The target is large ribosomal subunit protein bL21: MYAVIQSGGKQHRVVEGETLKVELLKAETGSTITFDDVLMVVSGESVQIGAPVVAGAKVTAEVVGHGRHDKIRIIKMRRRKHYRKQQGHRQWFTELKITGISG

The starting nanobody, numbered sequentially rather than by an antibody scheme: QVQLVESGGALVQPGGSLRLSCAASGFTYDIYSMRWYRQAPGKEREWVAAIFSIGDIETYEDSVKGRFTISRDDARNTVYLQMNSLKPEDTAVYYCAAAELNYGGYITGAKEIKHWGQGTQVTVSS

In silico complex, binder last:
């Protein structure tokens, strides 16, 4: 069974038992969270499309932890009278384990 | 209107491979699902695989998982079923099916599907 959820302005395809990283959430490690913003549920040949969300559908997840994406390599270009610095962007994430999909 | 044309059915030996094609035309919606069903002699039509345009989701009936792969070529509006490690039990007429996925839509099985191809025969025999 697959679901598509919306979190942090992004859509995520999920299946029970998988882990995924989403935009940082204010949730303690080890806690359970529930997503109500379920856009689609697919089970075998069955499909339900939300308008815009699937009424009554929920995705449950356990918070595995929080982290920060690896820093993108900084490229420095130097000339005697010019200095240019290009810095990467680092984003915080919450890692989740999907524990259930109900629709 | 909507047209689905299957091709690629053949007689093959056990363990062989086939690739089925389904050319689709006439859909008016941006969102749809494409599906493969099959009907063996004396049996009801059964679902084999589905591909959904949202989320890049592919689903398979348990007996074909790992052997069959559904795929899609949006440029040609064509869906494929790659069938590997074919068994005599895979012998059937294979039908392409399409469902338009409206917001708030729900499809549970073949009886809600309006658009079918004419079928292509696959025979797996020594």
């Amino acid at each position: 069974m697959y679901a598509v959820i919306q979190s942090g302005g992004k859509q995520h395809r999920v299946v029970e038992g998988e882990t995924l990283k989403v935009e940082l959430l204010k949730a303690e490690t080890g806690s359970t969270i529930t997503f109500d913003d379920v856009l689609m549920v697919v089970s075998g040949e069955s499909v339900q499309i939300g308008a815009p969300v699937v009424a009554g559908a929920k995705v449950t997840a356990e918070v595995v932890g929080h982290g920060r994406h690896d820093k993108i390599r900084i490229i420095k270009m130097r000339r005697r009278k010019h200095y240019r610095k290009q810095q990467g962007h680092r984003q915080w994430f919450t890692e989740l384990k999907i524990t259930g999909i109900s629709g | 209107q909507v047209q689905l044309v299957e091709s690629g059915g053949a007689l093959v030996q056990p363990g062989g491979s086939l690739r089925l094609s389904c050319a689709a035309s006439g859909f008016t919606y941006d969102i749809y699902s494409m599906r493969w069903y099959r009907q063996a002699p004396g049996k009801e039509r059964e679902w084999v695989a589905a591909i959904f345009s949202i989320g890049d989701i592919e689903t398979y009936e348990d007996s074909v998982k790992g052997r069959f792969t559904i795929s899609r070529d949006d440029a040609r509006n064509t869906v494929y079923l790659q069938m590997n490690s074919l068994k005599p039990e895979d012998t059937a007429v294979y039908y392409c099916a399409a469902a338009e996925l409206n917001y708030g839509g729900y499809i549970t099985g073949a009886k809600e599907i309006k658009h079918w191809g004419q079928g292509t025969q696959v025979t797996v025999s020594s």

Every structure here, and every gain, loss or lack of change, is a computed estimate rather than a measurement.

Round 1 tries I57W in the binder's CDR2, where the isoleucine rests against target Y2, R13 and V42. Predicted binding is far weaker, and no reliable bound arrangement emerges. A space that suits isoleucine probably cannot take a large, rigid indole. The starting design remains the running best.

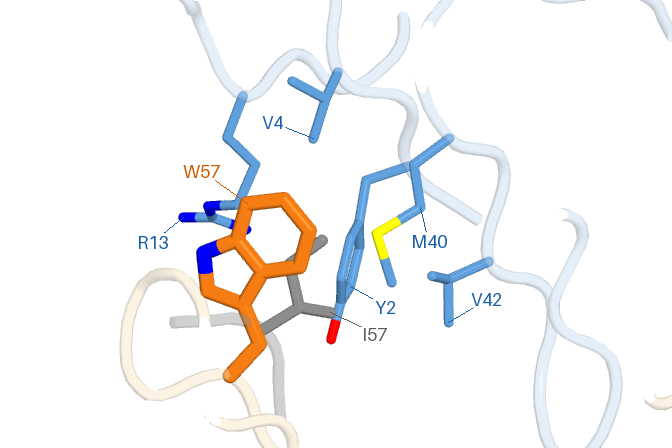
I57W, with the old side chain in gray, the new one in orange, and target Y2, V4, R13, M40 and V42 in blue. Only one of the repeated predictions is pictured each time, with dashes for its possible hydrogen bonds; the discussion ignores those that don't recur across predictions.

Round 2 is T59L, also in CDR2. The threonine touches target Y2 and G44 and hydrogen bonds to the G44 backbone. The mutation is expected to hurt badly, and the binder can no longer be placed with confidence. Leucine is larger and has no hydroxyl, so crowding and the missing polar group may both contribute.

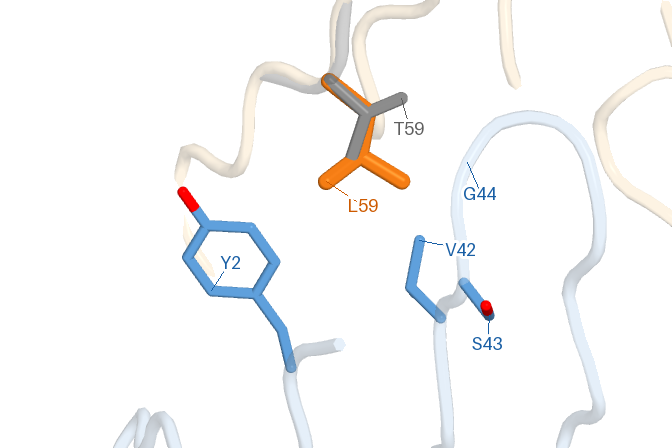
T59L laid onto the earlier design's pose, near target Y2, V42, S43 and G44.

Round 3 moves to CDR3 with G104P. The glycine forms backbone hydrogen bonds with the main chain of target I49 and G50. Predicted binding is essentially unchanged. Proline gives up those bonds and leans on target A51, while binder I54 gains contact with target V4 and binder T108 loses its backbone bond to target S46. The new packing may offset the losses. Glycine stays.

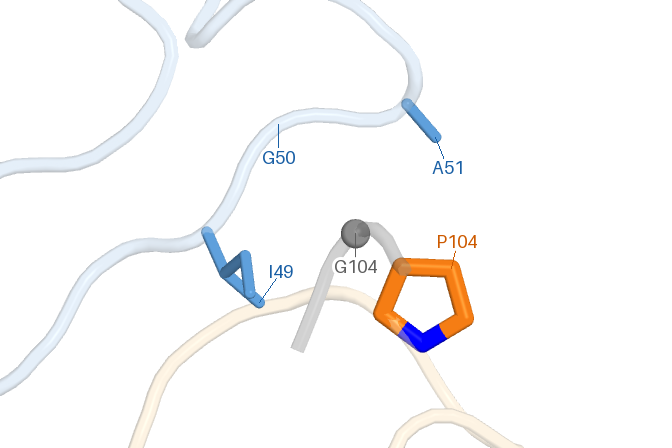
G104P beside target I49, G50 and A51.

In round 4, Y106R replaces a CDR3 tyrosine that lies against target V47 and Q48. Predicted binding is stronger, and this variant becomes the running best. Arginine keeps only the Q48 contact, so the contacts don't explain the gain. One possibility is that a positive charge suits a stretch of target that carries the acidic E45.

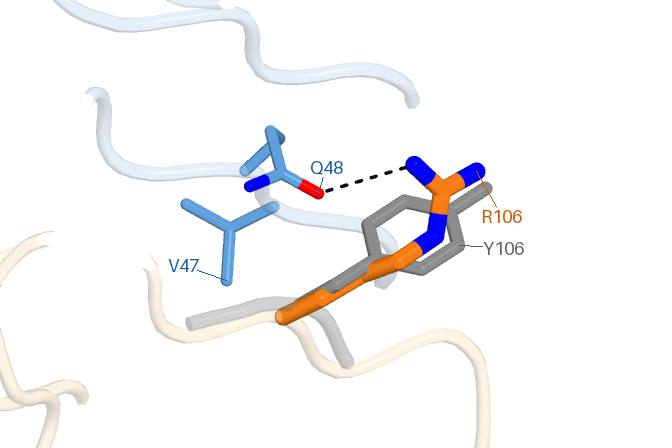
Y106R with target V47 and Q48.

Round 5 tests R35N in CDR1, where the arginine donates a hydrogen bond to the backbone of target E45. The variant scores far below the running best and has no dependable pose. Asparagine can donate hydrogen bonds too, but it is probably too short to reach, and it lacks the positive charge.

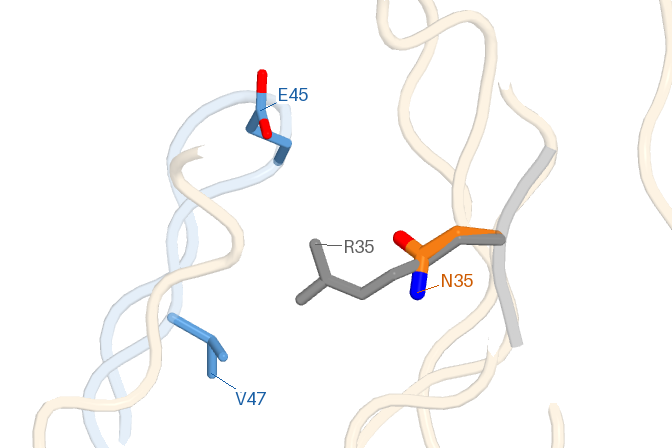
R35N superimposed on the earlier design's pose, with target E45 and V47.

Round 6 puts histidine in place of the same arginine and its bond to target E45, giving R35H. Predicted binding is reduced. Histidine touches E45 without making the hydrogen bond, and the binder shifts on the target. The ring seems to be only a partial substitute for a long, charged donor, and R35 is kept.

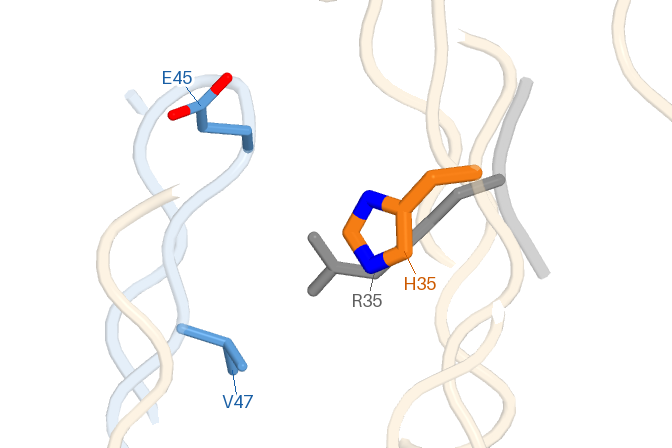
R35H near target E45 and V47.

Round 7 is T108D, at a CDR3 residue whose backbone hydrogen bonds to target S46. This is predicted to weaken binding sharply, leaving no convincing model of the complex. Any side chain could in principle preserve a backbone bond, so the trouble may be the loss of threonine's branched shape, made worse by a negative charge near target E45.

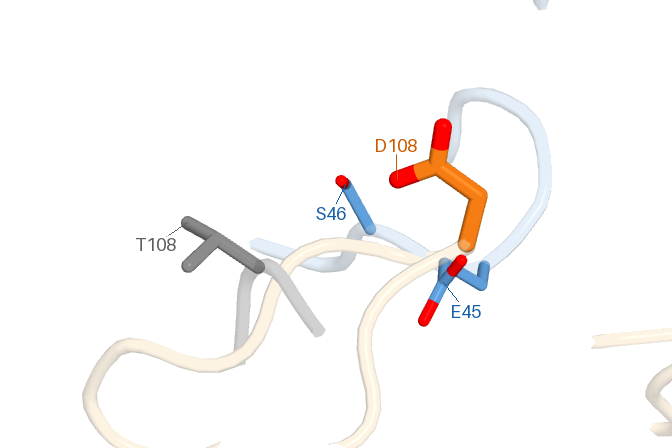
T108D placed on the earlier design's pose, beside target E45 and S46.

Round 8 makes the CDR1 mutation I31L, where the isoleucine only grazes target I49. It scores about level with the running best and is not kept. Leucine makes no lasting contact, and the backbone bond from binder T108 to target S46 drops out. Position 31 is probably too peripheral for such a similar side chain to matter.

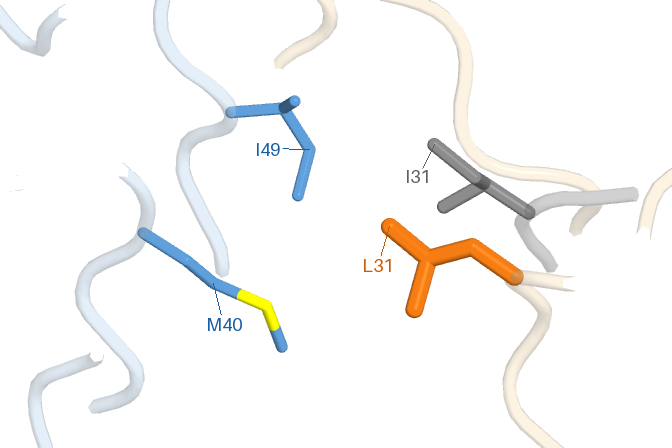
I31L with target M40 and I49.

Round 9 tries G55F in CDR2, where the glycine just brushes target R13. Predicted binding is improved, so F55 joins R106 in the running best. The ring settles against target V4, Q11 and M40, while neighboring binder I54 loses its own contact with M40. The likely benefit is that phenylalanine covers a largely hydrophobic patch that glycine, with no side chain, cannot reach.

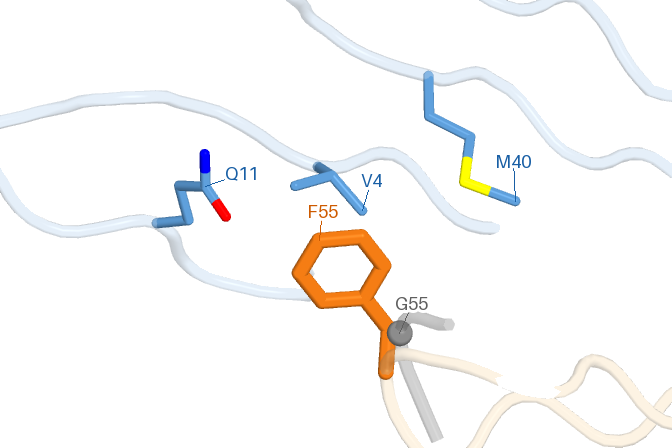
G55F among target V4, Q11 and M40.

Round 10 is G104Y, at the binder glycine whose backbone pairs with target I49 and G50. Predicted binding is much weaker. The backbone bonds disappear, and tyrosine finds no stable contact in exchange. Proline loses those bonds at no apparent cost, so the difference may be that its compact ring can nestle against the target while a large, projecting one cannot.

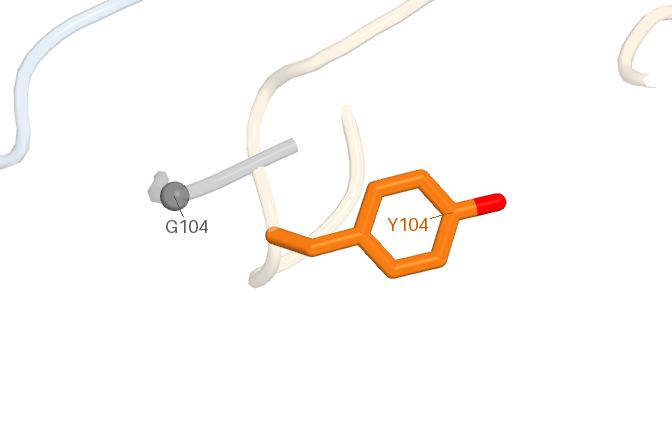
G104Y, with the old binder laid onto the new pose and no target residue close enough to draw.

In round 11, R106I swaps out the binder arginine resting on target Q48. Predicted binding stays about the same, and arginine is retained. Isoleucine touches Q48 as well. Since an uncharged residue does the job, charge alone is an unlikely explanation for round 4, and tyrosine may simply be an awkward fit here.

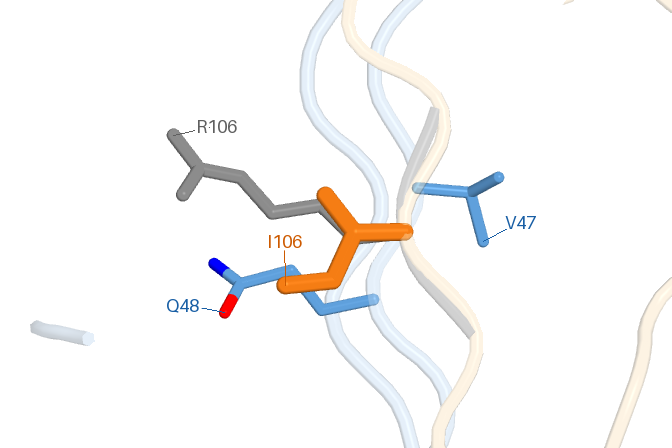
R106I next to target V47 and Q48.

Round 12, Y103F, removes the hydroxyl from a CDR3 tyrosine that sits against target A51. The mutation is expected neither to help nor to hurt. Phenylalanine makes the same contact, which suggests that the hydroxyl adds little. The running best keeps tyrosine.

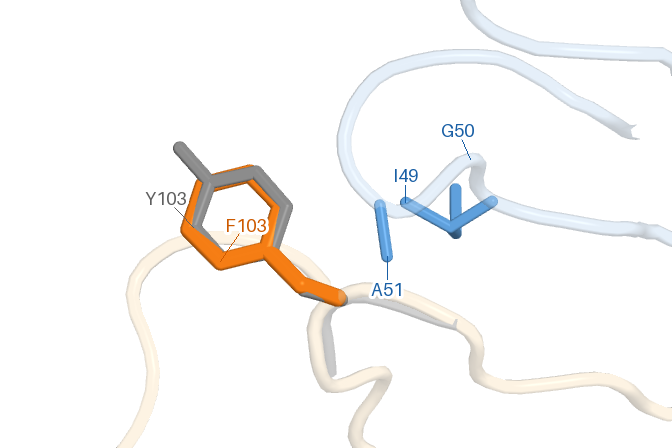
Y103F alongside target I49, G50 and A51.

Round 13 tests D56W in CDR2, where the aspartate's backbone hydrogen bonds to target R13. The variant scores below the running best. Tryptophan makes only glancing contact with R13, and binder E58 loses a backbone bond to target Y2. The bulky ring may disturb this stretch of the loop, and the mutation also removes a negative charge near the target arginine.

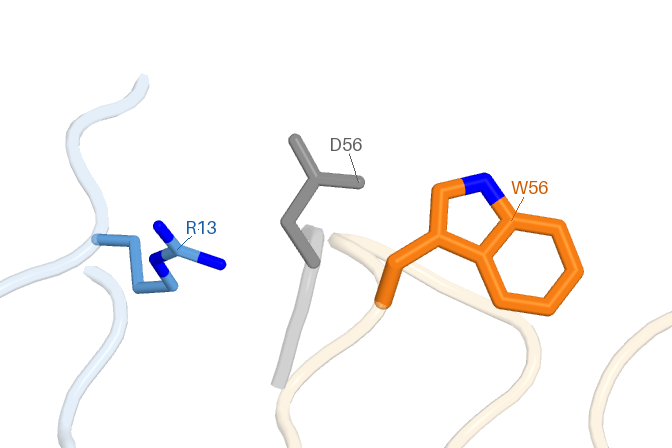
D56W and target R13.

Round 14 is Y103G, which takes away the whole binder side chain that touches target A51. Predicted binding is about unchanged, and the mutation is not carried forward. Glycine hardly reaches A51. Further along CDR3, A110 gains a backbone bond to target E45 as T108 loses its bond to target S46, so the loop may be adjusting enough to compensate.

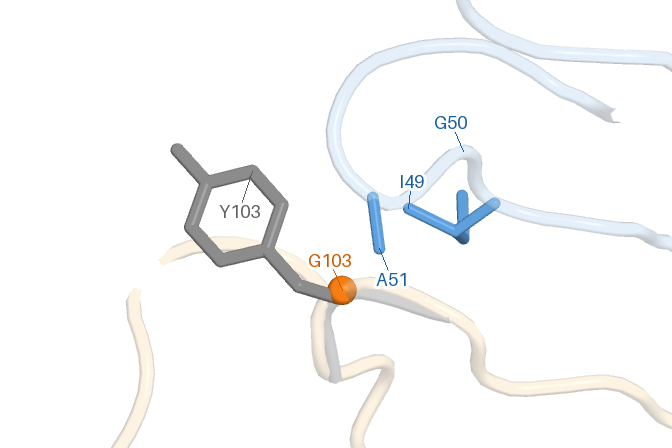
Y103G near target I49, G50 and A51.

Round 15 tries G104K, again at the glycine bonded to the main chain of target I49 and G50. Predicted binding is greatly reduced. Lysine keeps neither those bonds nor any other persistent contact. Taken with the tyrosine and proline results, this suggests that the position has trouble with long side chains, whether aromatic or charged.

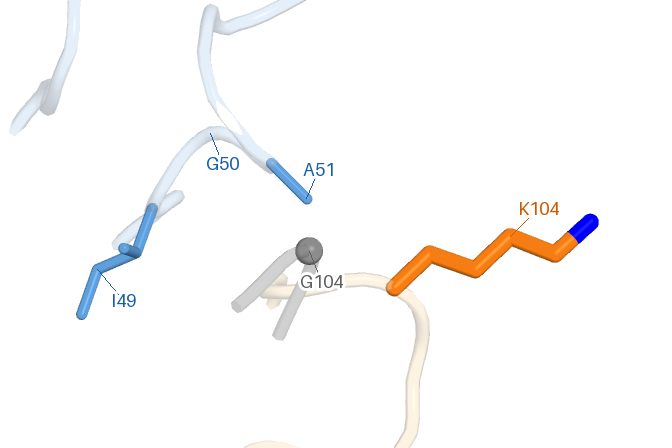
G104K with target I49, G50 and A51.

Round 16 changes the next binder residue with G105R. This glycine shares a backbone hydrogen bond with the main chain of target I49. The mutation is predicted to strengthen binding, and R105 enters the running best alongside F55 and R106. The backbone bond survives and no new side-chain contact appears, so the reason is unclear. Replacing a flexible glycine might help hold the segment in an extended shape beside the target strand.

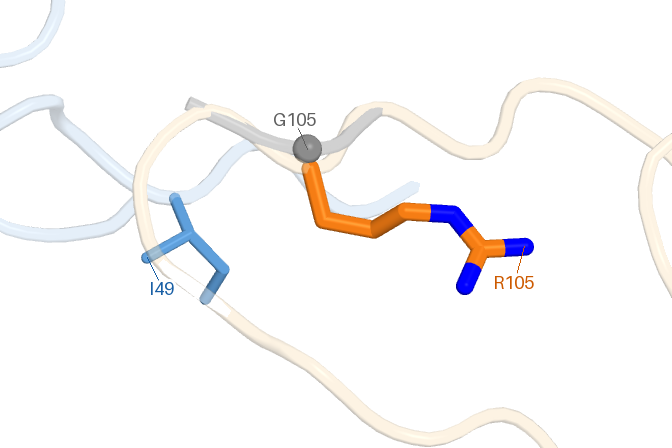
G105R beside target I49.

Round 17 is T108N. In the current running best, this threonine only skims target E45 and S46. Predicted binding is weaker, so threonine stays. N108 makes a backbone bond to S46, but binder F55 loses contact with target Q11 and binder E58 loses its bond to target Y2. As neutral asparagine and charged aspartate both fall short, threonine's shape probably matters, perhaps for how the whole binder sits.

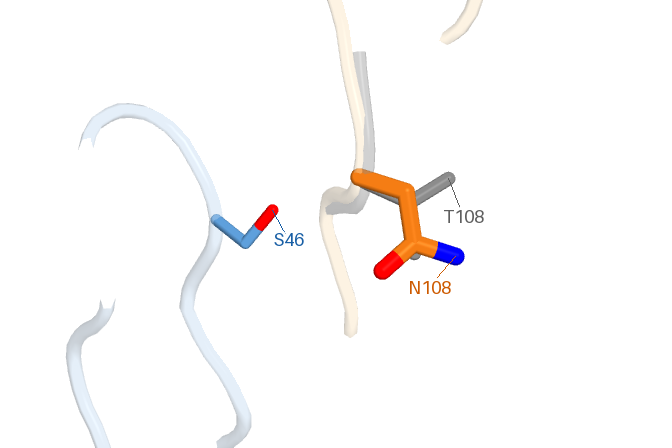
T108N next to target S46.

Round 18 repeats Y103G, now with R105 present, again removing the binder ring that rests on target A51. This time it is expected to hurt, and it is not kept. G103 has no consistent contact, binder G104 loses its backbone bonds to target I49 and G50, and binder E58 loses its bond to target Y2. In exchange, binder Y32 and R105 touch I49, and R105 hydrogen bonds to the G50 backbone. The loop apparently rearranges less favorably in this background, so a mutation that is neutral in one design need not be neutral in the next.

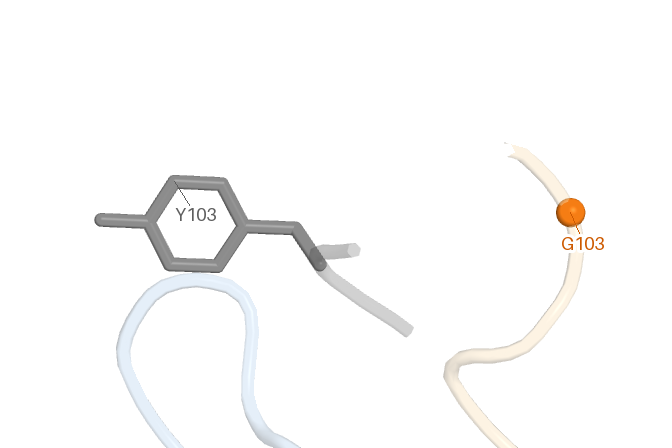
Y103G, with the old binder superimposed on the new pose and no target residue near enough to show.

Round 19 tries R35E, reversing the charge of the CDR1 arginine that bonds to the backbone of target E45. It scores far below the running best, with no trustworthy bound pose. Glutamate cannot donate that hydrogen bond, and it is probably repelled by the E45 side chain.

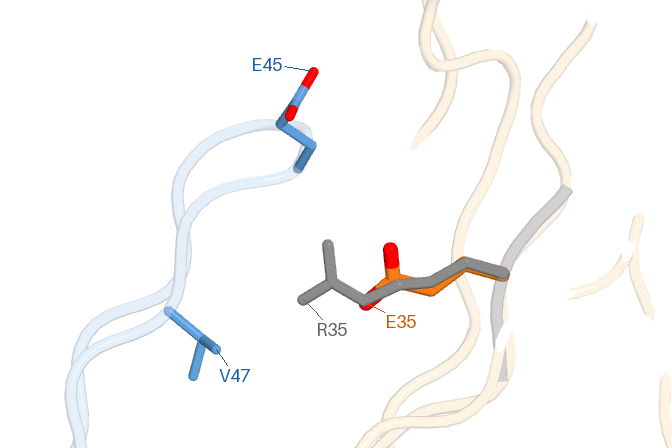
R35E laid onto the earlier design's pose, near target E45 and V47.

The best design overall comes from round 16 and carries G55F, G105R and Y106R. Its predicted binding is much stronger than that of the starting design, though confidence in the modelled interface is only moderate.

Its sequence is: QVQLVESGGALVQPGGSLRLSCAASGFTYDIYSMRWYRQAPGKEREWVAAIFSIFDIETYEDSVKGRFTISRDDARNTVYLQMNSLKPEDTAVYYCAAAELNYGRRITGAKEIKHWGQGTQVTVSS

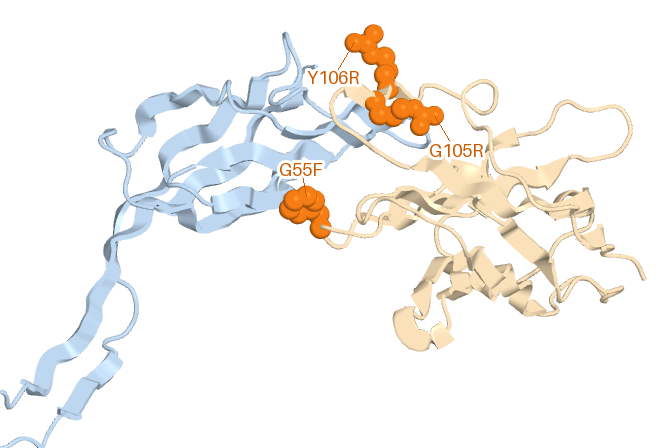
The whole final complex, with the target in pale blue, the binder in pale orange, and the side chains changed by G55F, G105R and Y106R as orange spheres.

For this target, the predictions favor a CDR3 that runs along target V47 to G50, pairing backbone to backbone through binder positions 104, 105 and 107. Keep glycine at 104, where proline is tolerated but tyrosine and lysine are not. Arginine is preferred to glycine at 105, and either arginine or isoleucine suits 106, against target Q48. Binder L101 and I107 supply hydrophobic contacts with target I49 and V47, though neither is varied here. An aromatic ring at 103 is worth keeping once R105 is present, and threonine does better at 108 than asparagine or aspartate.

In CDR2, the predictions favor phenylalanine at 55 to cover target V4, Q11 and M40, aspartate at 56 near target R13, a medium-sized hydrophobe such as isoleucine at 57, and the small, hydrogen-bonding threonine at 59 beside target G44. In CDR1, position 35 needs arginine to reach the backbone of target E45, a residue that framework W47 also touches. Avoid tryptophan at binder positions 56 and 57, leucine at 59, and acidic side chains at 35 and 108, both of which lie close to target E45.